# Designing a nanobody against GlcNAc-PI de-N-acetylase

The target was a GlcNAc-PI de-N-acetylase from the Patescibacteria group, possibly a single domain of the protein.

Target sequence: MERLKLDEGARVLVIVAHPDDETIWMGGTIARHKKVQWTLVALCRKSDPDRMPKFKRVAKHYGASGLICDLEDEGVMSIQESISAIQNILRKELPEKKWDVVFTHGANGEYGHPRHKGTHHAVKEMLKTGELKARTAFFFAYRLDEKKKVAIPQENVPRAVELSAKEWRAKRGIMKELYGFEAQSFENRSCAPIETFSKYV

Starting nanobody: ELQLVESGGGLVQAGGSLTVSCAASGRITSKYSVGWSRQAPGKERELVAVILSDGFEYYADTVKGRFTISRDNAKNTLYLQMNSLKPEDTAMYYCAAYSSSPGGSTYWGQGTQVTVSG

Structure prediction before any mutation:
């Protein structure tokens, strides 16, 4: 398992389904790399009058550019239908098509969420065809622990970021103080002290 | 069940100012994010401004710098001060309260019409 490192000044894109995912799966990585030019994209919840303002203030907290969109999130679309919808949103809304690094959801959706799965496949296909260009791309590498009802890091991953106690408290603090998730919520409990990634090949 | 009643809409000249009010039947502070949305004919309802339950204020880009949201907790009243009004601001303005809890209810008022001429 190698340490994930990002070059100073790199232009890094994070594409997530929901405002909170950028923090749950990689908030410590974002906060640690202060000299990276972060762009955070949340595909859902632009019309959510509670969650959308919270996403904007979280992006500001990271010193990141924040973009939020309004992908359907009520389960009307299947995963397959969501793939083209996500690609259309990204074609329309992304400020650029070429990046140093891209991060997005894993194929399993971390805990199986359909919009996480759809996002993985949409982004992976755009990388494969070259419509979205990255020197390197990574996927979140988590799995559902069915007994504890929490997402946990996968083992034997190619890249990881181990958080200090201070960094881990800061990540959970963003979830509680800026997003309003209680300590016992699935979202807060899924904020692991190690952030794990698979690599696009 | 929270009841919300808007008032203060009307006809105003472009460049003018108007304040709309929303009276709530109960406390609108710690349980709710509260705000204003608007809907022009034939268009979707859009968020204008919100005060989150923790006091953070948010404004849509189209109104930032011109509109100010505020609340008077003693009176259970939410306000939207609208300055430098444009014809594009013409819409039905709705007050809303959004539960900050997952799965919580949203409450809407009946709306108050704002019409900007000229």
């Amino acid at each position: 398992m190698e340490r994930l490192k990002l070059d100073e000044g790199a232009r890094v894109l994070v594409i997530v389904a929901h405002p909170d995912d950028e923090t749950i799966w990689m908030g410590g990585t974002i906060a640690r790399h202060k000299k990276v030019q972060w762009t955070l994209v949340a595909l859902c919840r632009k019309s959510d009058p509670d969650r959308m303002p919270k996403f904007k203030r979280v992006a500001k907290h990271y010193g990141a550019s924040g973009l939020i969109c309004d992908l359907e999130d009520e389960g009307v679309m299947s995963i397959q239908e969501s793939i083209s919808a996500i690609q259309n949103i990204l074609r329309k809304e992304l400020p650029e098509k070429k990046w140093d690094v891209v991060f997005t959801h894993g194929a399993n959706g971390e805990y199986g969420h359909p919009r996480h799965k759809g996002t993985h496949h949409a982004v992976k296909e755009m990388l494969k065809t070259g419509e979205l260009k990255a020197r390197t791309a990574f996927f979140f590498a988590y799995r559902l622990d069915e007994k504890k009802k929490v997402a946990i890091p996968q083992e034997n991953v190619p890249r990881a970021v181990e958080l200090s106690a201070k960094e881990w408290r800061a990540k959970r603090g963003i979830m509680k103080e800026l997003y309003g998730f209680e300590a016992q919520s699935f979202e807060n409990r899924s904020c692991a002290p190690i952030e794990t990634f698979s690599k696009y090949v | 069940e929270l009841q919300l009643v808007e008032s203060g809409g009307g006809l105003v000249q472009a460049g003018g100012s108007l304040t709309v009010s929303c009276a709530a039947s109960g406390r609108i502070t710690s349980k709710y994010s509260v705000g204003w949305s608007r809907q022009a004919p034939g268009k979707e309802r859009e968020l204008v401004a919100v005060i989150l339950s923790d006091g953070f204020e948010y404004y849509a880009d189209t109104v930032k710098g011109r509109f100010t949201i505020s609340r008077d907790n003693a009176k259970n009243t939410l306000y939207l001060q609208m300055n430098s009004l444009k014809p594009e601001d013409t819409a039905m303005y709705y007050c809303a309260a959004y539960s900050s809890s997952p799965g919580g209810s949203t409450y809407w008022g009946q709306g108050t019409q704002v019409t900007v001429s000229g």

The site centred on a target loop carrying Pro49 and the adjoining helix, where nonpolar Met52 and Pro53 lay among charged Asp50, Lys54 and Arg57. Numbering runs sequentially along each chain, without an antibody scheme. All structures and outcomes here were computed, and none was measured.

Initially, binder Ser33 in CDR1 hydrogen-bonded to target Asp50, while framework Leu47 and CDR3 Tyr98 rested against target Pro49. In CDR2, Leu52, Asp54, Phe56 and Tyr58 faced the helix. Each candidate was built on the incumbent, the best design so far, and compared with it.

## p.Leu52Trp, p.Phe56Tyr, p.Tyr58Val and p.Ser100Asn

Predicted affinity fell sharply with these swaps. Binder Leu52 had covered target Pro53 and Lys54, Phe56 target Arg57, and Tyr58 target Met52 and Pro53, while Ser100 had grazed target Asp50. No reliable pose emerged. Tryptophan may have crowded the helix and valine fallen short of it, but their effects could not be separated.

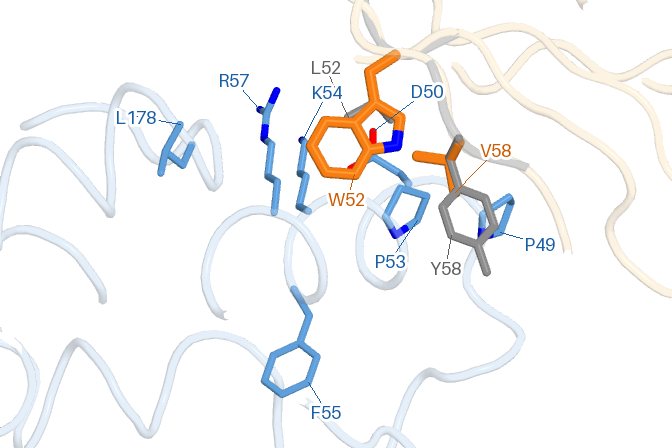
Swaps p.Leu52Trp and p.Tyr58Val are overlaid on the earlier pose, with old side chains gray, new ones orange and target residues, including Pro53 and Lys54, blue. In every panel, a dashed line is a polar contact in that particular model; the text follows the consensus of the predictions, so the two can differ.

## p.Phe56Leu and p.Tyr98Trp

This pair gave much lower predicted affinity. Binder Phe56 had lain against target Arg57 and Tyr98 against target Pro49, but the candidate could not be placed confidently. Leucine lacks the flat face that suits arginine, and tryptophan needs more room than tyrosine, so either could have contributed.

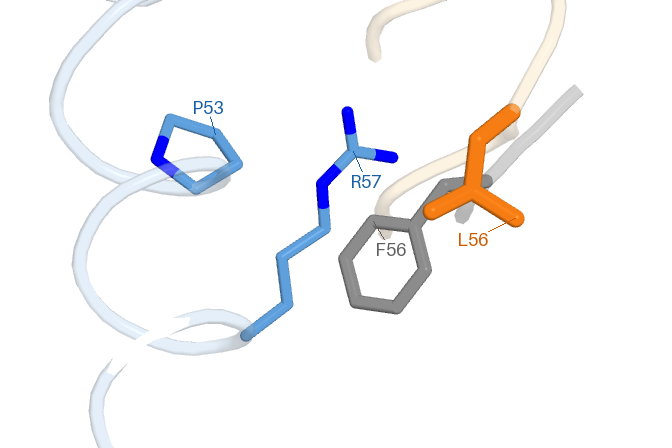
Swap p.Phe56Leu is shown with target Pro53 and Arg57.

## p.Leu52Met

With methionine alone, predicted affinity fell steeply. Leucine's fit against target Pro53 and Lys54 gave way to an uncertain pose. Both side chains are hydrophobic, which suggested that leucine's compact, branched shape mattered too.

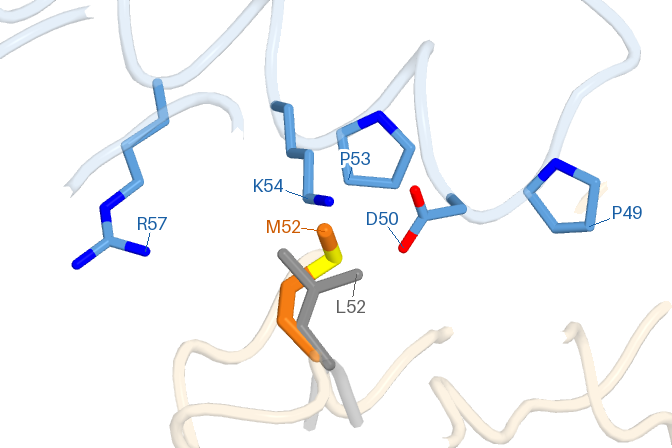
Swap p.Leu52Met is shown with target Asp50, Pro53 and Lys54.

## p.Ser33Lys, p.Asp54Val, p.Tyr58Ile and p.Ser100His

Predicted affinity was far lower for this candidate. The swaps replaced the hydrogen-bond partner of target Asp50, the salt-bridge partner of target Arg57 and the ring over target Met52 and Pro53, along with the binder's marginal Ser100. Without a dependable pose, no swap could be singled out.

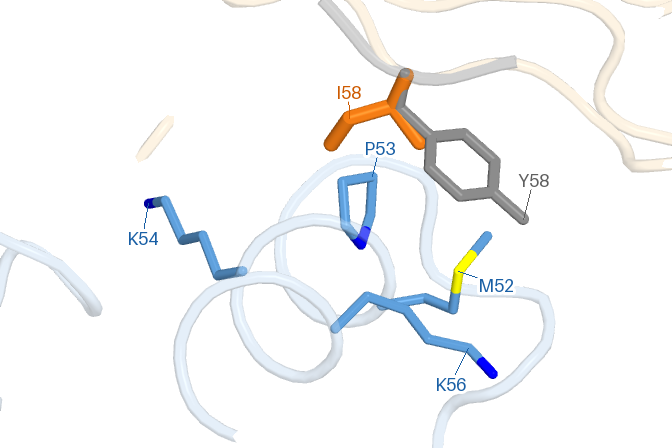
Swap p.Tyr58Ile is overlaid on the earlier pose near target Met52 and Pro53.

## p.Asp54Arg and p.Ser100Met

Together these swaps made predicted affinity fall heavily. Binder Asp54 had formed a salt bridge with target Arg57, whereas Ser100 had only brushed target Asp50. The new arrangement was unresolved, though repulsion between facing arginines was a plausible cause.

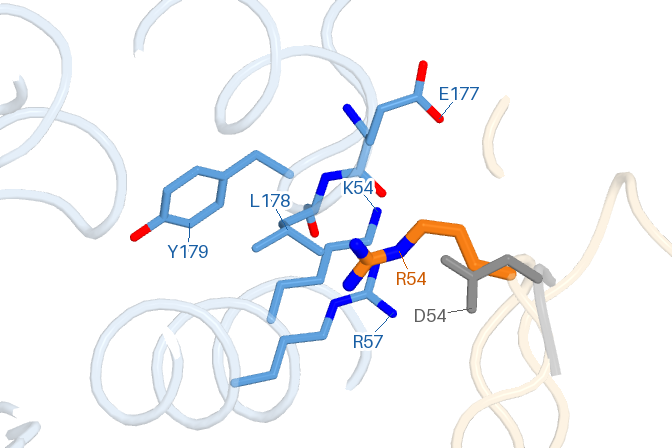
Swap p.Asp54Arg is overlaid on the earlier pose near target Lys54, Arg57 and Glu177.

## p.Phe56Tyr

Predicted affinity was essentially unchanged, and the starting design remained the incumbent. Either ring lay against target Arg57, so the added hydroxyl appeared to be tolerated without offering much.

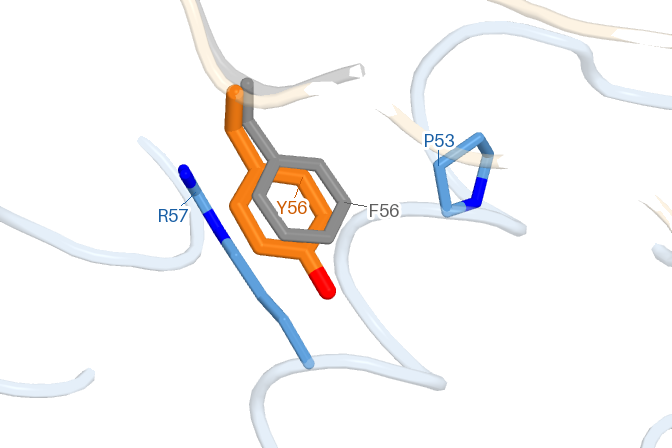
Swap p.Phe56Tyr is shown with target Pro53 and Arg57.

## p.Pro102Ser

Predicted affinity rose, and this CDR3 candidate became the incumbent. Neither proline nor serine touched the target consistently. Elsewhere, binder Ser33 gained packing against target Asp50, Leu47 against target Met52, and Val50 against target Pro53, while Tyr98 left target Pro49. Removing proline's backbone constraint may have let the interface settle differently.

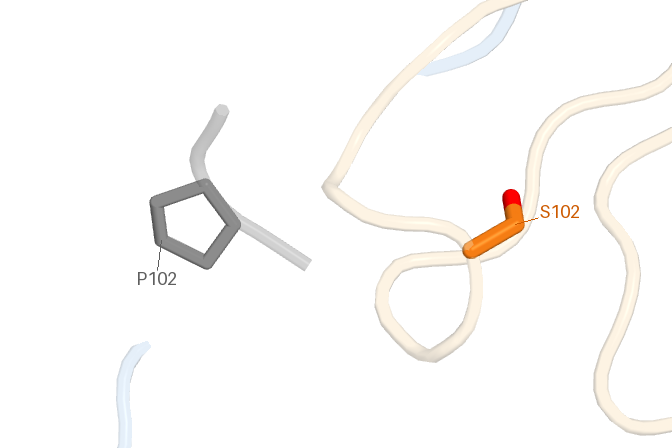
Swap p.Pro102Ser is shown with the old binder overlaid on the new pose and no target residue near enough to draw.

## p.Phe56Tyr and p.Ser101Gly

This candidate had lower predicted affinity than the incumbent. Binder position 56 still met target Arg57, and position 101 had no lasting contact before or after. However, binder Leu52 lost touch with target Asp50, and Ala96 with target Pro49, suggesting an indirect cost of this combination.

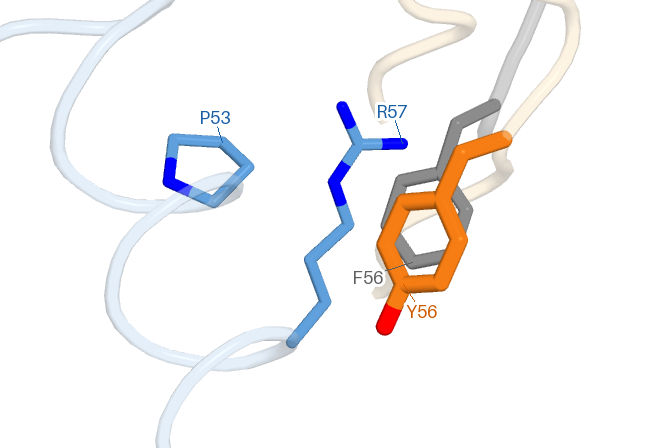
Swap p.Phe56Tyr appears beside target Pro53 and Arg57.

## p.Ser33Thr, p.Phe56Tyr, p.Glu57Ile and p.Ser99Arg

Predicted affinity was higher, and all four swaps were carried forward. Binder Thr33 preserved serine's hydrogen bond and packing with target Asp50 while adding a methyl group, and Tyr56 stayed against target Arg57. Binder positions 57 and 99 remained without stable contacts, and Ala96 lost its contact with target Pro49. These contacts did not explain the gain.

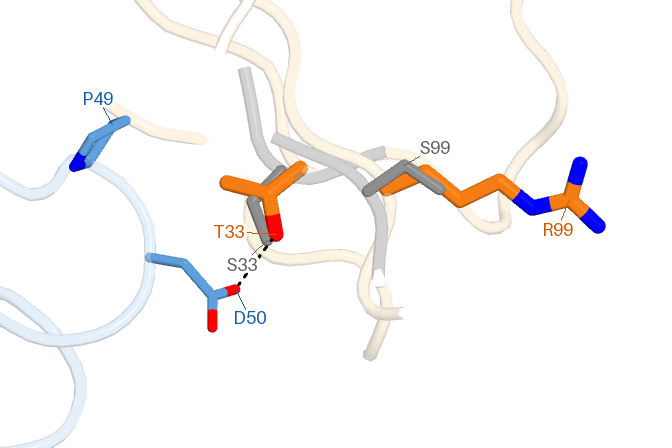
Swaps p.Ser33Thr and p.Ser99Arg are shown with target Pro49 and Asp50.

## p.Thr33Gln

Glutamine brought a large fall in predicted affinity. It still hydrogen-bonded to target Asp50 but lacked threonine's packing there. Binder Leu52 also parted from target Asp50, and Thr106 from target Pro49. Binder Tyr98 gained packing against that proline and a hydrogen bond to its backbone, without making up the loss. A short side chain at 33 probably allowed a closer fit.

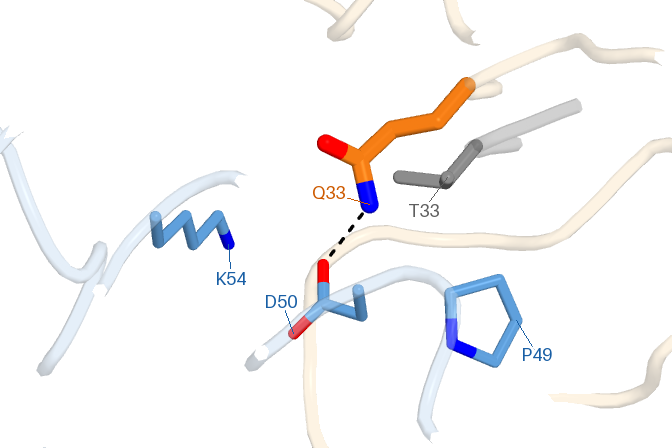
Swap p.Thr33Gln is shown with target Pro49, Asp50 and Lys54.

## p.Tyr56Ile, p.Tyr58Gln, p.Tyr98His and p.Thr106Leu

Predicted affinity fell far below the incumbent's. Where rings had covered the helix, binder Ile56 only grazed target Arg57, and Gln58 skimmed target Pro53 and Arg57. Binder His98 and Leu106 retained contact with target Asp50 and Pro49, respectively.

The pose shifted, separating binder Leu52 from target Asp50 and bringing Ala96 onto target Pro49. New hydrogen bonds joined binder Ser100 to target Asp50 and Ser102 to target Glu187, but apparently could not replace the aromatic packing.

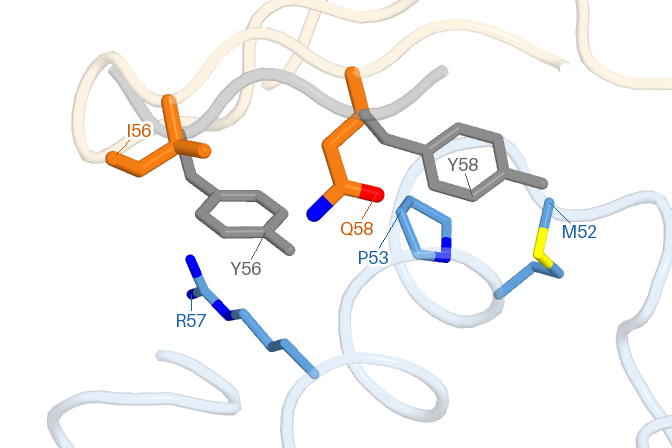
Swaps p.Tyr58Gln and p.Tyr56Ile are shown with target Met52, Pro53 and Arg57.

## p.Leu52Asp

This single swap left predicted affinity much lower. Leucine had nestled against target Asp50, Pro53 and Lys54, whereas aspartate yielded no trustworthy pose. Burying a carboxylate beside target Asp50 was probably costly, despite the nearby lysine.

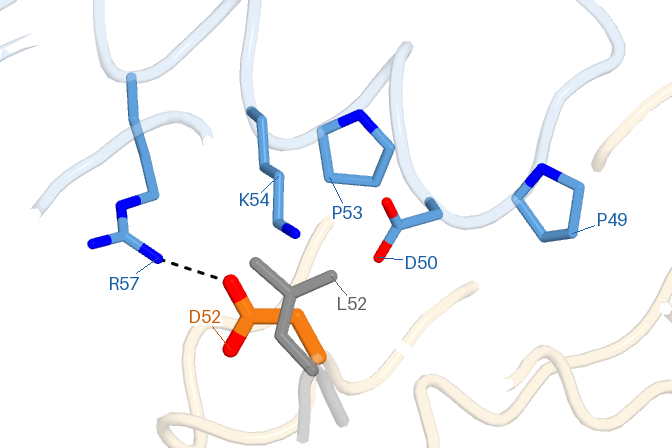
Swap p.Leu52Asp is shown with target Asp50, Pro53 and Lys54.

## p.Ile28Leu, p.Ile57Glu, p.Tyr58Phe and p.Tyr98Phe

Predicted affinity held about level, so the incumbent stayed. Binder Phe58 kept target Met52 and Pro53 and also reached target Lys56, while Phe98 lay against target Asp50 as tyrosine had. Binder positions 28 and 57 made no persistent contact in either design. Both tyrosine hydroxyls seemed dispensable.

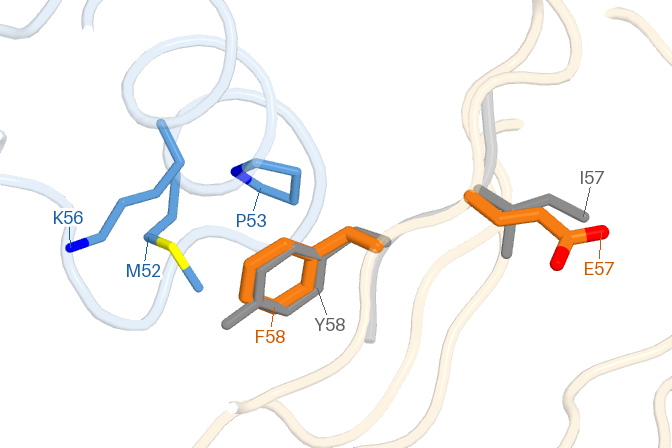
Swaps p.Tyr58Phe and p.Ile57Glu are shown with target Met52, Pro53 and Lys56.

## p.Thr33Tyr, p.Val50Tyr, p.Leu52Lys and p.Asp54Trp

A steep fall in predicted affinity followed these swaps. The old residues had supplied the hydrogen bond to target Asp50, packing around target Pro53 and the salt bridge to target Arg57. The candidate found no convincing pose, perhaps because bulky rings and a new charge could not fit this closely packed patch.

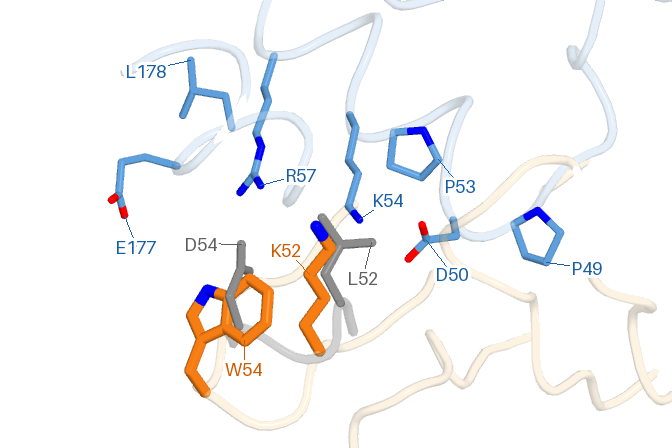
Swaps p.Leu52Lys and p.Asp54Trp are overlaid on the earlier pose near target Pro53, Lys54 and Arg57.

## p.Tyr98Lys and p.Ser101Gly

With this pair predicted affinity rose, and both swaps were kept. Binder Tyr98 had rested on target Asp50; Lys98 instead lay against target Asp48 and formed a salt bridge with it, although close to the like charge of target Arg45. Binder Gly101 lightly touched target Asp50, Arg51 and Lys54, where serine had made no regular contact.

Binder Ser100 also gained a hydrogen bond to target Lys54, and Ser102 met target Phe181. The salt bridge and a more pliable CDR3 may both have helped, but neither swap was tested alone.

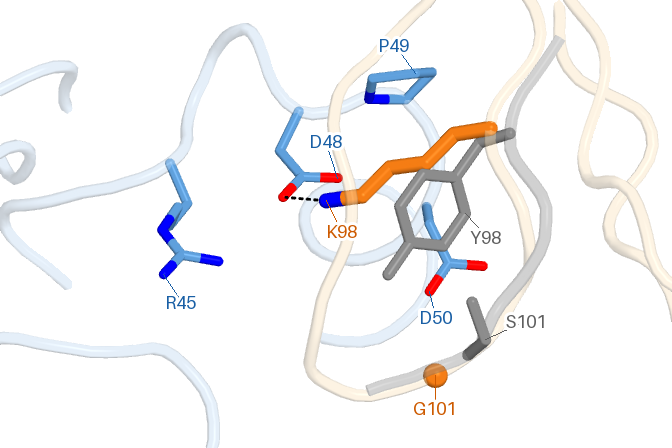
Swaps p.Tyr98Lys and p.Ser101Gly are shown with target Arg45, Asp48, Pro49 and Asp50.

## The resulting design

That last candidate was the best overall, with far higher predicted affinity than the start and a confidently modelled interface. It carried p.Ser33Thr, p.Phe56Tyr, p.Glu57Ile, p.Tyr98Lys, p.Ser99Arg, p.Ser101Gly and p.Pro102Ser.

Final sequence: ELQLVESGGGLVQAGGSLTVSCAASGRITSKYTVGWSRQAPGKERELVAVILSDGYIYYADTVKGRFTISRDNAKNTLYLQMNSLKPEDTAMYYCAAKRSGSGGSTYWGQGTQVTVSG

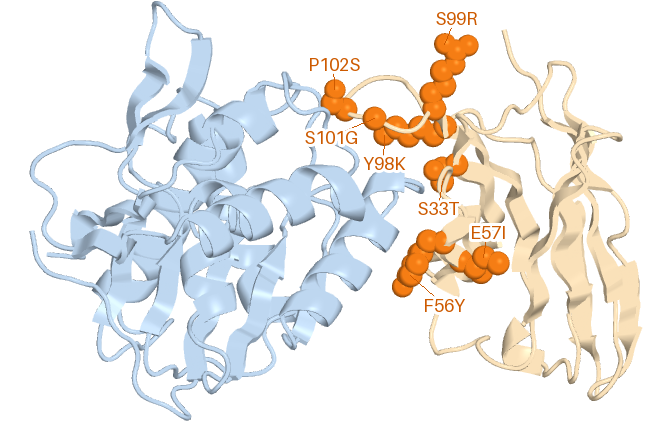
The final complex is shown with the target pale blue, the binder pale orange and side chains that differ from the start as orange spheres.

## What this target wanted from a binder

The predictions favored preserving CDR2's fit on the helix: leucine at binder position 52 against target Pro53 and Lys54, aspartate at 54 opposite target Arg57, and phenylalanine or tyrosine at 56 and 58 over target Arg57, Met52 and Pro53. A small hydroxyl side chain at binder position 33 suited target Asp50. Binder Leu47, Val50, Ala96 and Thr106 completed the packing around the target's prolines.

In CDR3, the predictions favored serine over proline at 102, and lysine at 98, facing target Asp48, together with glycine at 101. They disfavored methionine or aspartate at binder position 52, glutamine at 33, and combinations that removed the acid at 54 or the rings at 56 and 58.